# Fitting a minibinder to RuvC

How can a small protein grip a surface that mixes exposed backbone, greasy side chains and charges? Backbone needs hydrogen-bond partners, nonpolar patches need cover, and a charge stripped of water needs compensation. Here that surface belongs to RuvC, the bacterial endonuclease that resolves Holliday junctions.

Target sequence: MVSVRILGLDPGLRCTGWGLLSCNNGDVTPQAWGHIKPPVSAPLAARLSFLFHELSHCLRQHTPEKVALEMTLVGGGKKDSLKLAFARGVCLAALGTAQCPVYEYEPTHVKKMLVGYGKASKEQMVFMIQQRLSIKSALTADEADALALALTHIYTVEYL

Starting binder, 69 residues: MIEYTVEIDPKDKNVLKKTLRIGDSEYINRVQFNPDYLKSLSSKDKSEKEAKKAYVEEYSKRFLEYVLQ

Predicted starting complex, target first:
Amino acid sequence: MVSVRILGLDPGLRCTGWGLLSCNNGDVTPQAWGHIKPPVSAPLAARLSFLFHELSHCLRQHTPEKVALEMTLVGGGKKDSLKLAFARGVCLAALGTAQCPVYEYEPTHVKKMLVGYGKASKEQMVFMIQQRLSIKSALTADEADALALALTHIYTVEYL
Amino acid sequence: MIEYTVEIDPKDKNVLKKTLRIGDSEYINRVQFNPDYLKSLSSKDKSEKEAKKAYVEEYSKRFLEYVLQ
């Protein structure tokens, strides 16, 4: 009997969400989830260093076999996309250092998989993740998005 | 003064509170564990409390000062 541990990761400079799922013969169970919030008062380089260290620690503790990462449009010209690209780049560096295979999923694909259409609200995403994974505790939107990425990976690649 | 600590949430043994203190300011992040997963991290030689300690990482003062300059 073979289980696979998949970590979902939703990068963000203000908050990076992560969630660990185990898939065993099609049975999906949540293992741990959380978030990383670099201190907003710190300079950018320090915030990115904090994110790198926290994610690297998470990877050492949970040893995921695969990571599901949110796919981001590049060159969209939006001001906030630069900070997202920095946070995403730092996350990729940590993942590469840990030699974790990375799979990317579009936000609309994730929403369509969970809710049936690509225009789901953050409240709908949290609710659906809680229902699908039988999570009774409160979830932040960032944690729910991260778990949704891991679940999307499982249903795309591992659930057959 | 800069300090980074990880401790078990007194209200929920399945939650670790990760606290970064900068002078009088405090930033708290949480890790939530599935109870069965947390048990799987333990063994005959290691309690759930000891498994949670393995989740702890100690930052050097120099690193924290760099991060929070």
């Amino acid at each position: 009997m073979v289980s696979v541990r998949i970590l979902g990761l939703d990068p963000g400079l203000r908050c990076t969400g992560w969630g660990l799922l185990s898939c065993n013969n099609g049975d999906v169970t949540p293992q741990a989830w959380g978030h990383i919030k670099p201190p907003v008062s710190a300079p950018l380089a320090a915030r990115l260093s904090f994110l790198f260290h926290e994610l690297s620690h998470c990877l050492r503790q949970h040893t995921p076999e695969k990571v599901a990462l949110e796919m981001t449009l590049v060159g969209g010209g939006k001001k906030d996309s630069l900070k997202l690209a920095f946070a995403r780049g730092v996350c990729l560096a940590a993942l590469g250092t840990a030699q974790c295979p990375v799979y990317e999923y579009e936000p609309t694909h994730v929403k369509k998989m969970l809710v049936g259409y690509g225009k789901a609200s953050k409240e709908q995403m949290v609710f659906m993740i809680q229902q699908r994974l039988s999570i009774k505790s409160a979830l932040t939107a960032d944690e729910a998005d991260a778990l949704a990425l891991a679940l999307t990976h499982i249903y795309t690649v591992e659930y057959l | 003064m800069i300090e980074y600590t990880v401790e078990i949430d007194p209200k929920d043994k399945n939650v670790l509170k990760k606290t970064l203190r900068i002078g009088d300011s405090e930033y708290i992040n949480r890790v939530q564990f599935n109870p069965d997963y947390l048990k799987s991290l333990s063994s005959k030689d290691k309690s759930e409390k000891e498994a949670k300690k393995a989740y702890v990482e100690e930052y050097s003062k120099r690193f924290l000062e760099y991060v929070l300059q």

Structures and binding effects alike are computed from modelled interfaces, not measured.

At the start, the binder's third strand runs alongside the target strand carrying Trp33, while its second helix lies against the target helix bearing Phe50, His53, Glu54 and His57. Each trial edits the current lead, initially this starting binder. Residues belong to the binder unless marked as the target's.

## Trial 1

Problem: Does the R30Y, N34Q, Y55E variant lose affinity for the target?

Solution: Yes, the predicted loss is large. Asn34, in the loop after strand 3, hydrogen-bonds to the backbone of target Pro30 and Gln31, while Tyr55 in helix 2 lies against target His57, Gln61 and His62. The variant cannot be placed reliably, so no single edit can be blamed.

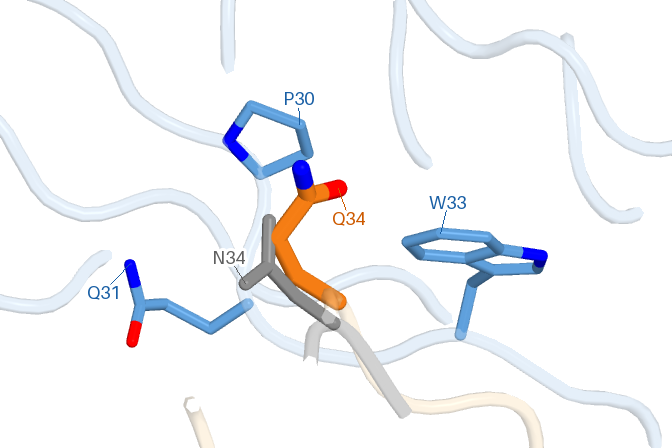
N34Q beside target Pro30, Gln31 and Trp33, with the old side chain gray, the new one orange and target residues blue. Only one of the repeated predictions is pictured each time, with dashes for its possible hydrogen bonds; the text follows the consensus of the predictions, so the two can differ.

## Trial 2

Problem: Give a verdict on Y4D with Y55G: tighter, looser or the same?

Solution: Looser, by prediction. Tyr4 in strand 1 hydrogen-bonds to target Glu54, which aspartate could repel, and glycine at 55 tends to destabilize a helix. Both explanations are tentative because the variant's pose is uncertain.

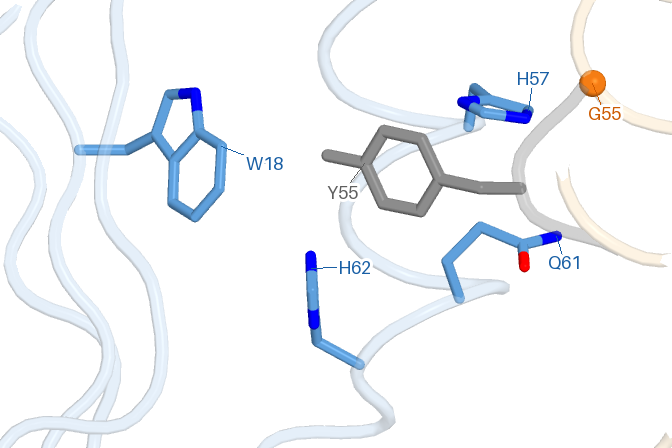
Y55G, laid onto the earlier design's pose, with target Trp18, His57, Gln61 and His62.

## Trial 3

Problem: Do R30Y, Y37Q and F63S undermine what the current lead does well?

Solution: Yes, predicted binding falls sharply. Tyr37 in helix 1 nestles among target Leu20, Gln31, Ala32 and His62, hydrogen-bonding to the last, and Phe63 in helix 2 meets target His53. Losing both rings may be costly, but no dependable pose shows how.

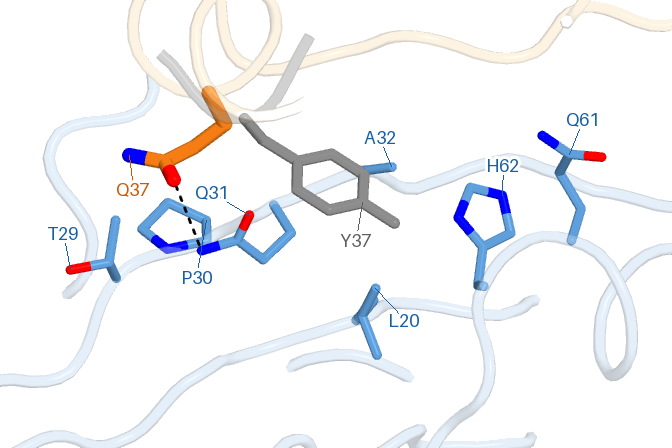
Y37Q with target Leu20, Pro30, Gln31, Ala32 and His62.

## Trial 4

Problem: Is binding preserved, improved or reduced following Y4F and E57D?

Solution: Preserved, as modelled, and the current lead stays. Asp57 in helix 2 still touches target His57 and adds a salt bridge to target Arg60. Phe4 and Tyr59 no longer hydrogen-bond to target Glu54, so gains and losses may cancel.

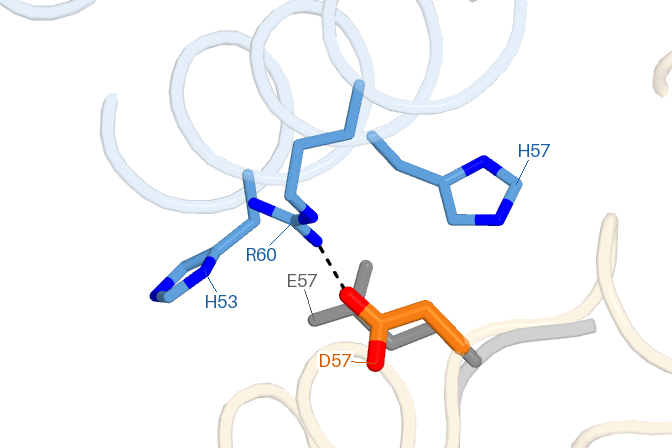
E57D with target His53, His57 and Arg60.

## Trial 5

Problem: Rank Q32H with Q69W against the current lead: which binds more strongly?

Solution: The variant is predicted to be stronger and becomes the current lead. His32 keeps the backbone pairing with target Trp33 and offers it a ring to lean on. Terminal Trp69 reaches target Ala46, and Phe63 and Tyr66 gain contact with target Phe50 and His53, respectively. Either edit could be responsible.

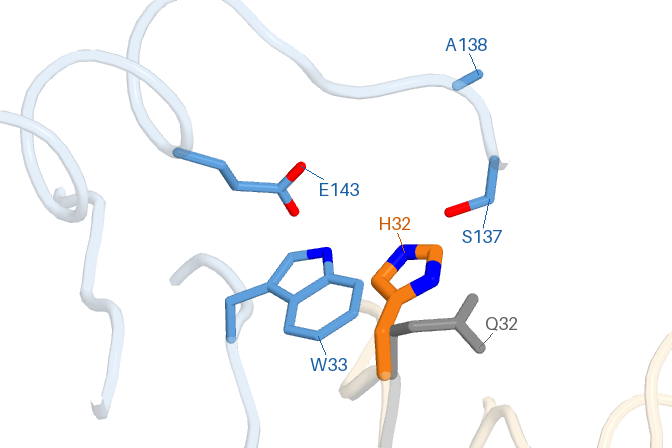
Q32H with target Trp33, Ser137, Ala138 and Glu143.

## Trial 6

Problem: Does the Y27T, Y37Q, R62L variant lose affinity?

Solution: No, predicted affinity holds, and the current lead is kept. Thr27 in strand 3 hydrogen-bonds to target Glu54 instead of Ser41, Gln37 disengages, and Leu62 removes a positive charge near target Arg60. The binder also sits differently, so this says little about Tyr37 in the usual pose.

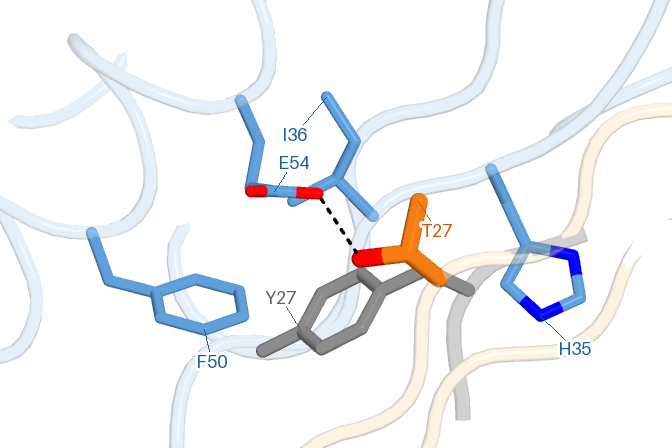
Y27T, with the old binder laid onto the new pose, near target His35, Ile36, Phe50 and Glu54.

## Trial 7

Problem: Is binding tighter, looser or the same with R30F, Y37A and Y66F?

Solution: Looser, the model predicts. Ala37 retains only target Gln31 among tyrosine's partners, probably being too short for the rest. Phe30 loses a backbone hydrogen bond to target His35, and Phe66 shifts from target His53 to Ser49 and Phe50.

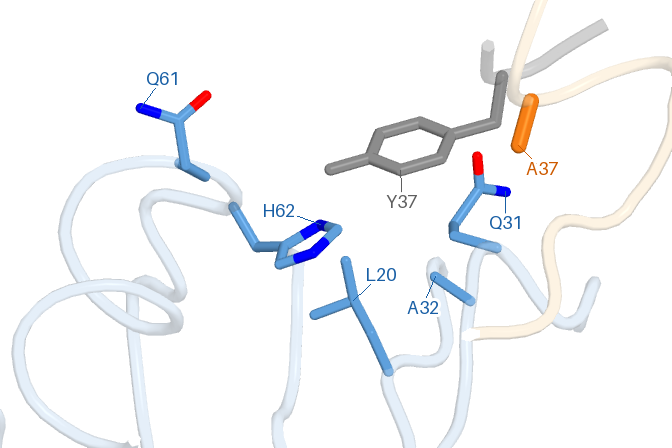
Y37A with target Leu20, Gln31, Ala32, Gln61 and His62.

## Trial 8

Problem: Do F33Y, Y55L and R62Y undermine the current lead?

Solution: No, they build on it in the prediction, and all are carried forward. In helix 2, Arg62 sits uncomfortably near the like charge of target Arg60. Neutral Tyr62 instead rests against target His53 and His57 and hydrogen-bonds to the former's backbone, a plausible source of the gain. Tyr33 keeps phenylalanine's contacts, while Leu55 only grazes target Gln61.

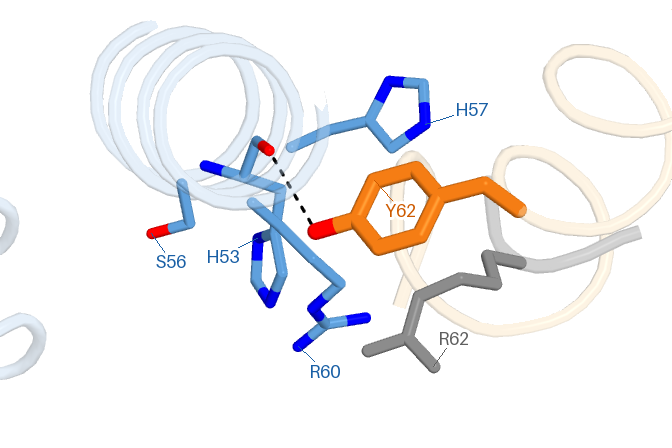
R62Y with target His53, Ser56, His57 and Arg60.

## Trial 9

Problem: Is binding preserved, improved or reduced after K18H, I28T and R30E?

Solution: Greatly reduced, by prediction. Lys18 in strand 2 forms a salt bridge with target Glu54 that the shorter, mostly neutral histidine does not replace. In strand 3, Thr28 stays clear of the target and Glu30 loses the backbone bond to target His35. The salt bridge is a reasonable suspect, though it is not tested alone.

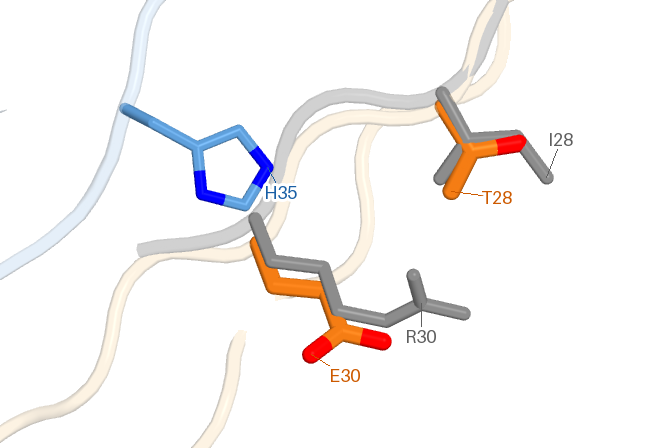
R30E and I28T with target His35.

## Trial 10

Problem: Which binds more strongly, the current lead or its Y27F, L41V, L55T variant?

Solution: The current lead, as computed. Phe27 still touches target Pro39 but lacks the hydroxyl that bonds to target Ser41. Val41 and Thr55 lose faint contacts with target Gln61, and their beta-branched side chains may suit their helices less well than leucine.

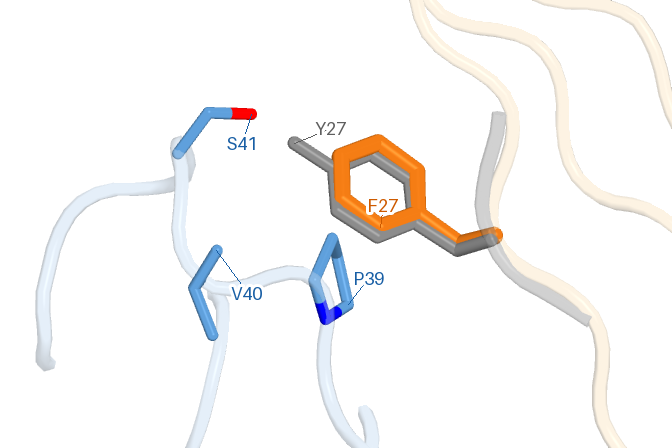
Y27F with target Pro39, Val40 and Ser41.

## Trial 11

Problem: Does the Y33M, N34R, Y37W variant lose affinity?

Solution: Yes, a great deal in the prediction. Trp37 holds none of tyrosine's contacts, perhaps because it is too bulky. Arg34 stays paired with target Gln31 but loses the bond to target Pro30, and Met33 gives up target Ala32.

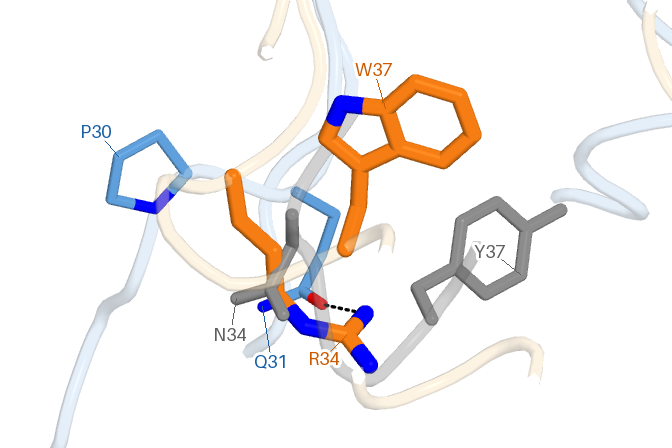
Y37W and N34R, with the old binder laid onto the new pose, near target Pro30 and Gln31.

## Trial 12

Problem: What is the verdict on Y4F, Y27D and Y37N: tighter, looser or the same?

Solution: Much looser, as modelled. Asn37 bonds to the backbone of target Gln31 but leaves the ring's other partners behind. Asp27 loses the bond to target Ser41 and sets a charge beside nonpolar target Pro39. Position 4 has little contact to lose, making the other edits likelier causes.

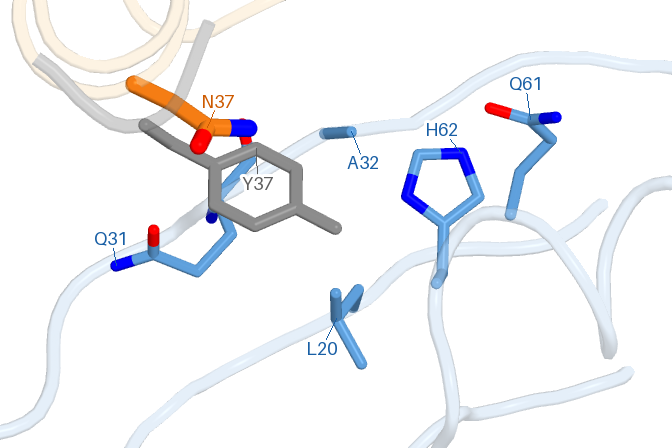
Y37N with target Leu20, Gln31, Ala32, Gln61 and His62.

## Trial 13

Problem: Do N29A, R30E and Y59A undermine the current lead?

Solution: No, predicted binding improves, and the variant takes over. Ala29 trades asparagine's contacts with target His35 and Lys37 for target Ile36 and Glu54, and Glu30 pairs backbone to backbone with target His35. Ala59 gives up most of tyrosine's contact, while Lys18 gains a hydrogen bond to target His57. Smaller side chains may let the binder settle closer. R30E also appears in trial 9, so its effect evidently depends on its company or is small.

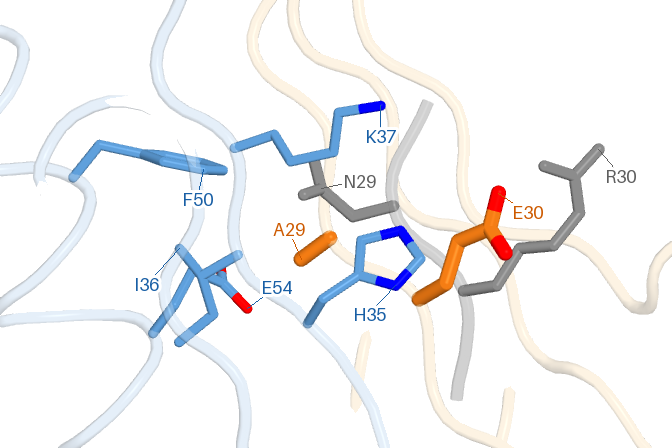
N29A and R30E with target His35, Ile36, Lys37, Phe50 and Glu54.

## Trial 14

Problem: Is binding preserved, improved or reduced by E26R, Y62K and Y66N?

Solution: Reduced, in the model. Lys62 loses the backbone bond to target His53, and Asn66 loses contact with target Phe50. Position 26 stays peripheral, which suggests that the helix 2 rings matter more. Lysine also restores a positive charge in the region of target Arg60.

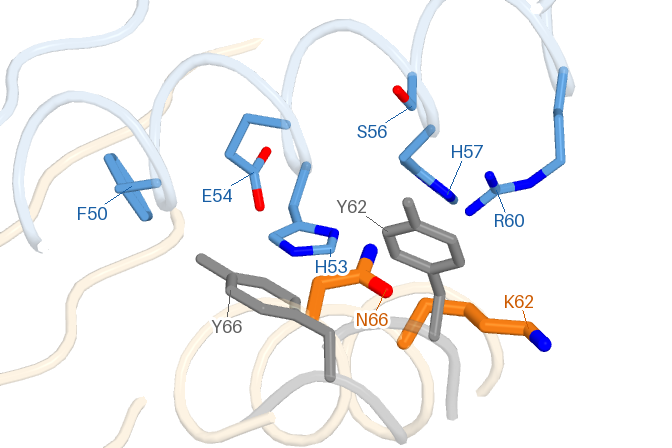
Y66N and Y62K with target Phe50, His53, Glu54, His57 and Arg60.

## Trial 15

Problem: Rank the I28T, K52R, W69N variant against the current lead: which binds more strongly?

Solution: The variant, by prediction, and it becomes the current lead. Thr28 keeps isoleucine's backbone pairing with target Lys37, and positions 52 and 69 make no lasting contact before or after. The contacts do not explain the gain.

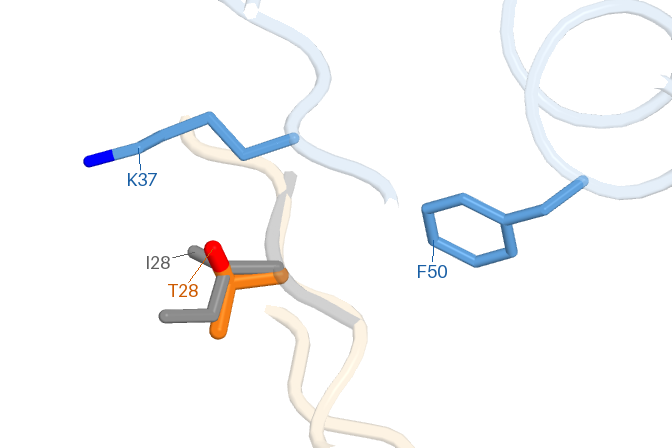
I28T with target Lys37 and Phe50.

## Trial 16

Problem: Does the E26F, H32L, Y33Q variant lose affinity?

Solution: Yes, the computed loss is severe. His32 lies against target Trp33, and Tyr33 now hydrogen-bonds to target Gln61. Removing neighboring rings may unsettle strand 3, but the variant's placement is too uncertain to tell.

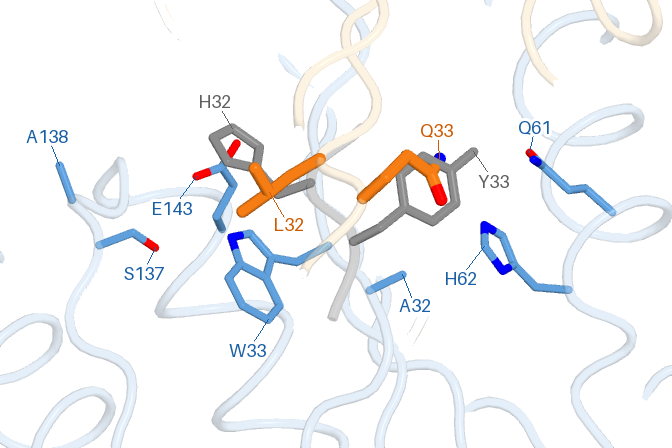
H32L and Y33Q with target Ala32, Trp33, Gln61 and His62.

## Trial 17

Problem: Give a verdict on E30R, Y33F and Y62H: tighter, looser or the same?

Solution: About the same in the prediction, so the current lead stands. Arg30 pairs with target His35 as glutamate does, suggesting that backbone matters more than charge here. Phe33 trades target Gln61 for Ala32 and His62. Binder His62 keeps a ring against target His57 and hydrogen-bonds to target Arg60.

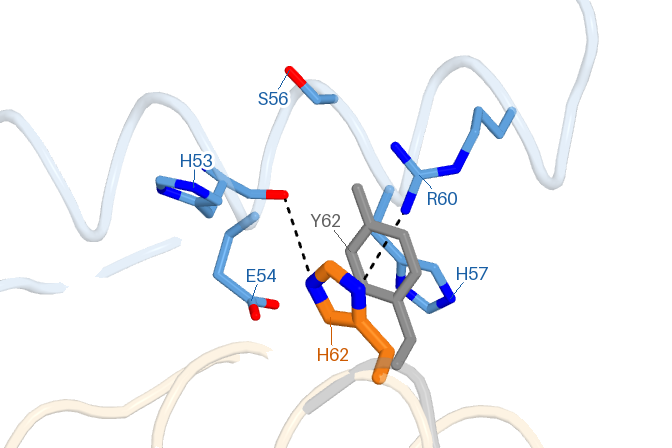
Y62H with target His53, Glu54, Ser56, His57 and Arg60.

## Trial 18

Problem: Do T28R, E30I and Y37D undermine the current lead?

Solution: Yes, predicted binding weakens. Arg28 and Ile30 preserve the strand pairing, whereas Asp37 touches only target Gln31. A short, charged side chain probably cannot replace a ring beside target Leu20 and Ala32.

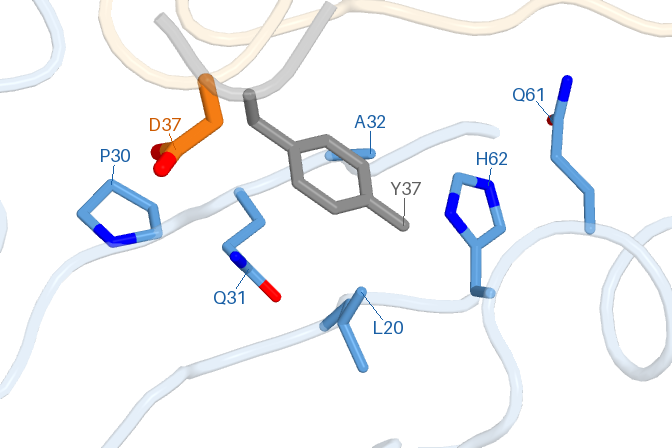
Y37D with target Leu20, Pro30, Gln31, Ala32 and His62.

## Trial 19

Problem: Is binding preserved, improved or reduced following Y27L, A29V and F63H?

Solution: Reduced, as predicted by the model. Tyr27 now spans target Pro38, Pro39, Ala42, Ala46 and Phe50, of which leucine reaches only Pro39 and Phe50. His63 loses phenylalanine's contact with target Phe50, while Val29 keeps alanine's partners. Thinner nonpolar cover is the likely cost.

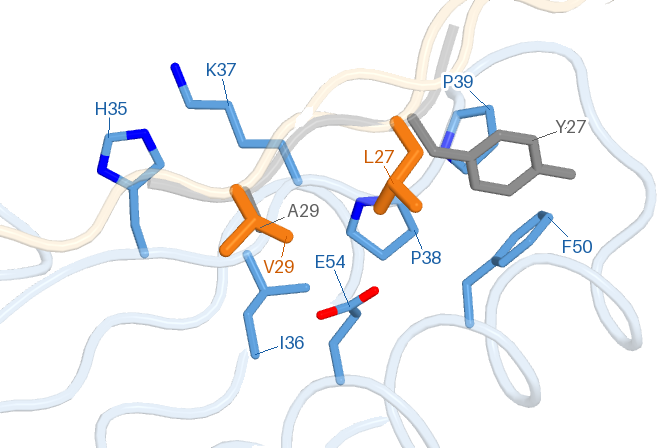
Y27L and A29V with target Ile36, Pro38, Pro39, Phe50 and Glu54.

## The final design

The best design comes from trial 15. It carries I28T, N29A, R30E, Q32H, F33Y, K52R, Y55L, Y59A, R62Y and Q69N, and is predicted to bind far better than the start, with a confidently modelled interface.

Final sequence: MIEYTVEIDPKDKNVLKKTLRIGDSEYTAEVHYNPDYLKSLSSKDKSEKEARKALVEEASKYFLEYVLN

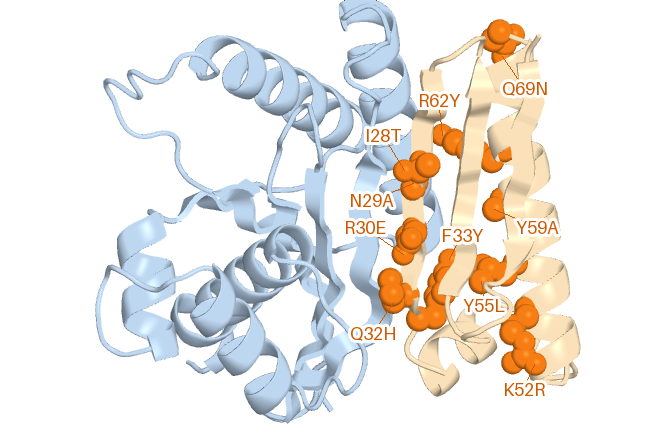
The final complex, with the target pale blue, the binder pale orange and side chains changed from the start as orange spheres.

## What this target wants

Because edits come in groups, preferences at single positions are inferences. The predictions favor a strand whose positions 28, 30 and 32, continued by Asn34, pair with the backbone of target Lys37, His35, Trp33 and Gln31. Side chains can vary at 28 and 30, while a small residue at 29 and rings at 32 and 33 appear to fit well.

They also favor aromatic cover around that strand: Tyr27 over the target's proline loop, Tyr37 beside target Leu20 and His62, Phe63 and Tyr66 on target Phe50, and tyrosine or histidine at 62 against target His57. Lys18 supplies the countercharge for target Glu54.

The changes to avoid, on these predictions, are removing that lysine, placing a positive charge at 62, and exchanging the interface rings for small or charged groups. Tyr37 deserves particular care, since every variant replacing it fares worse except one that adopts a different pose.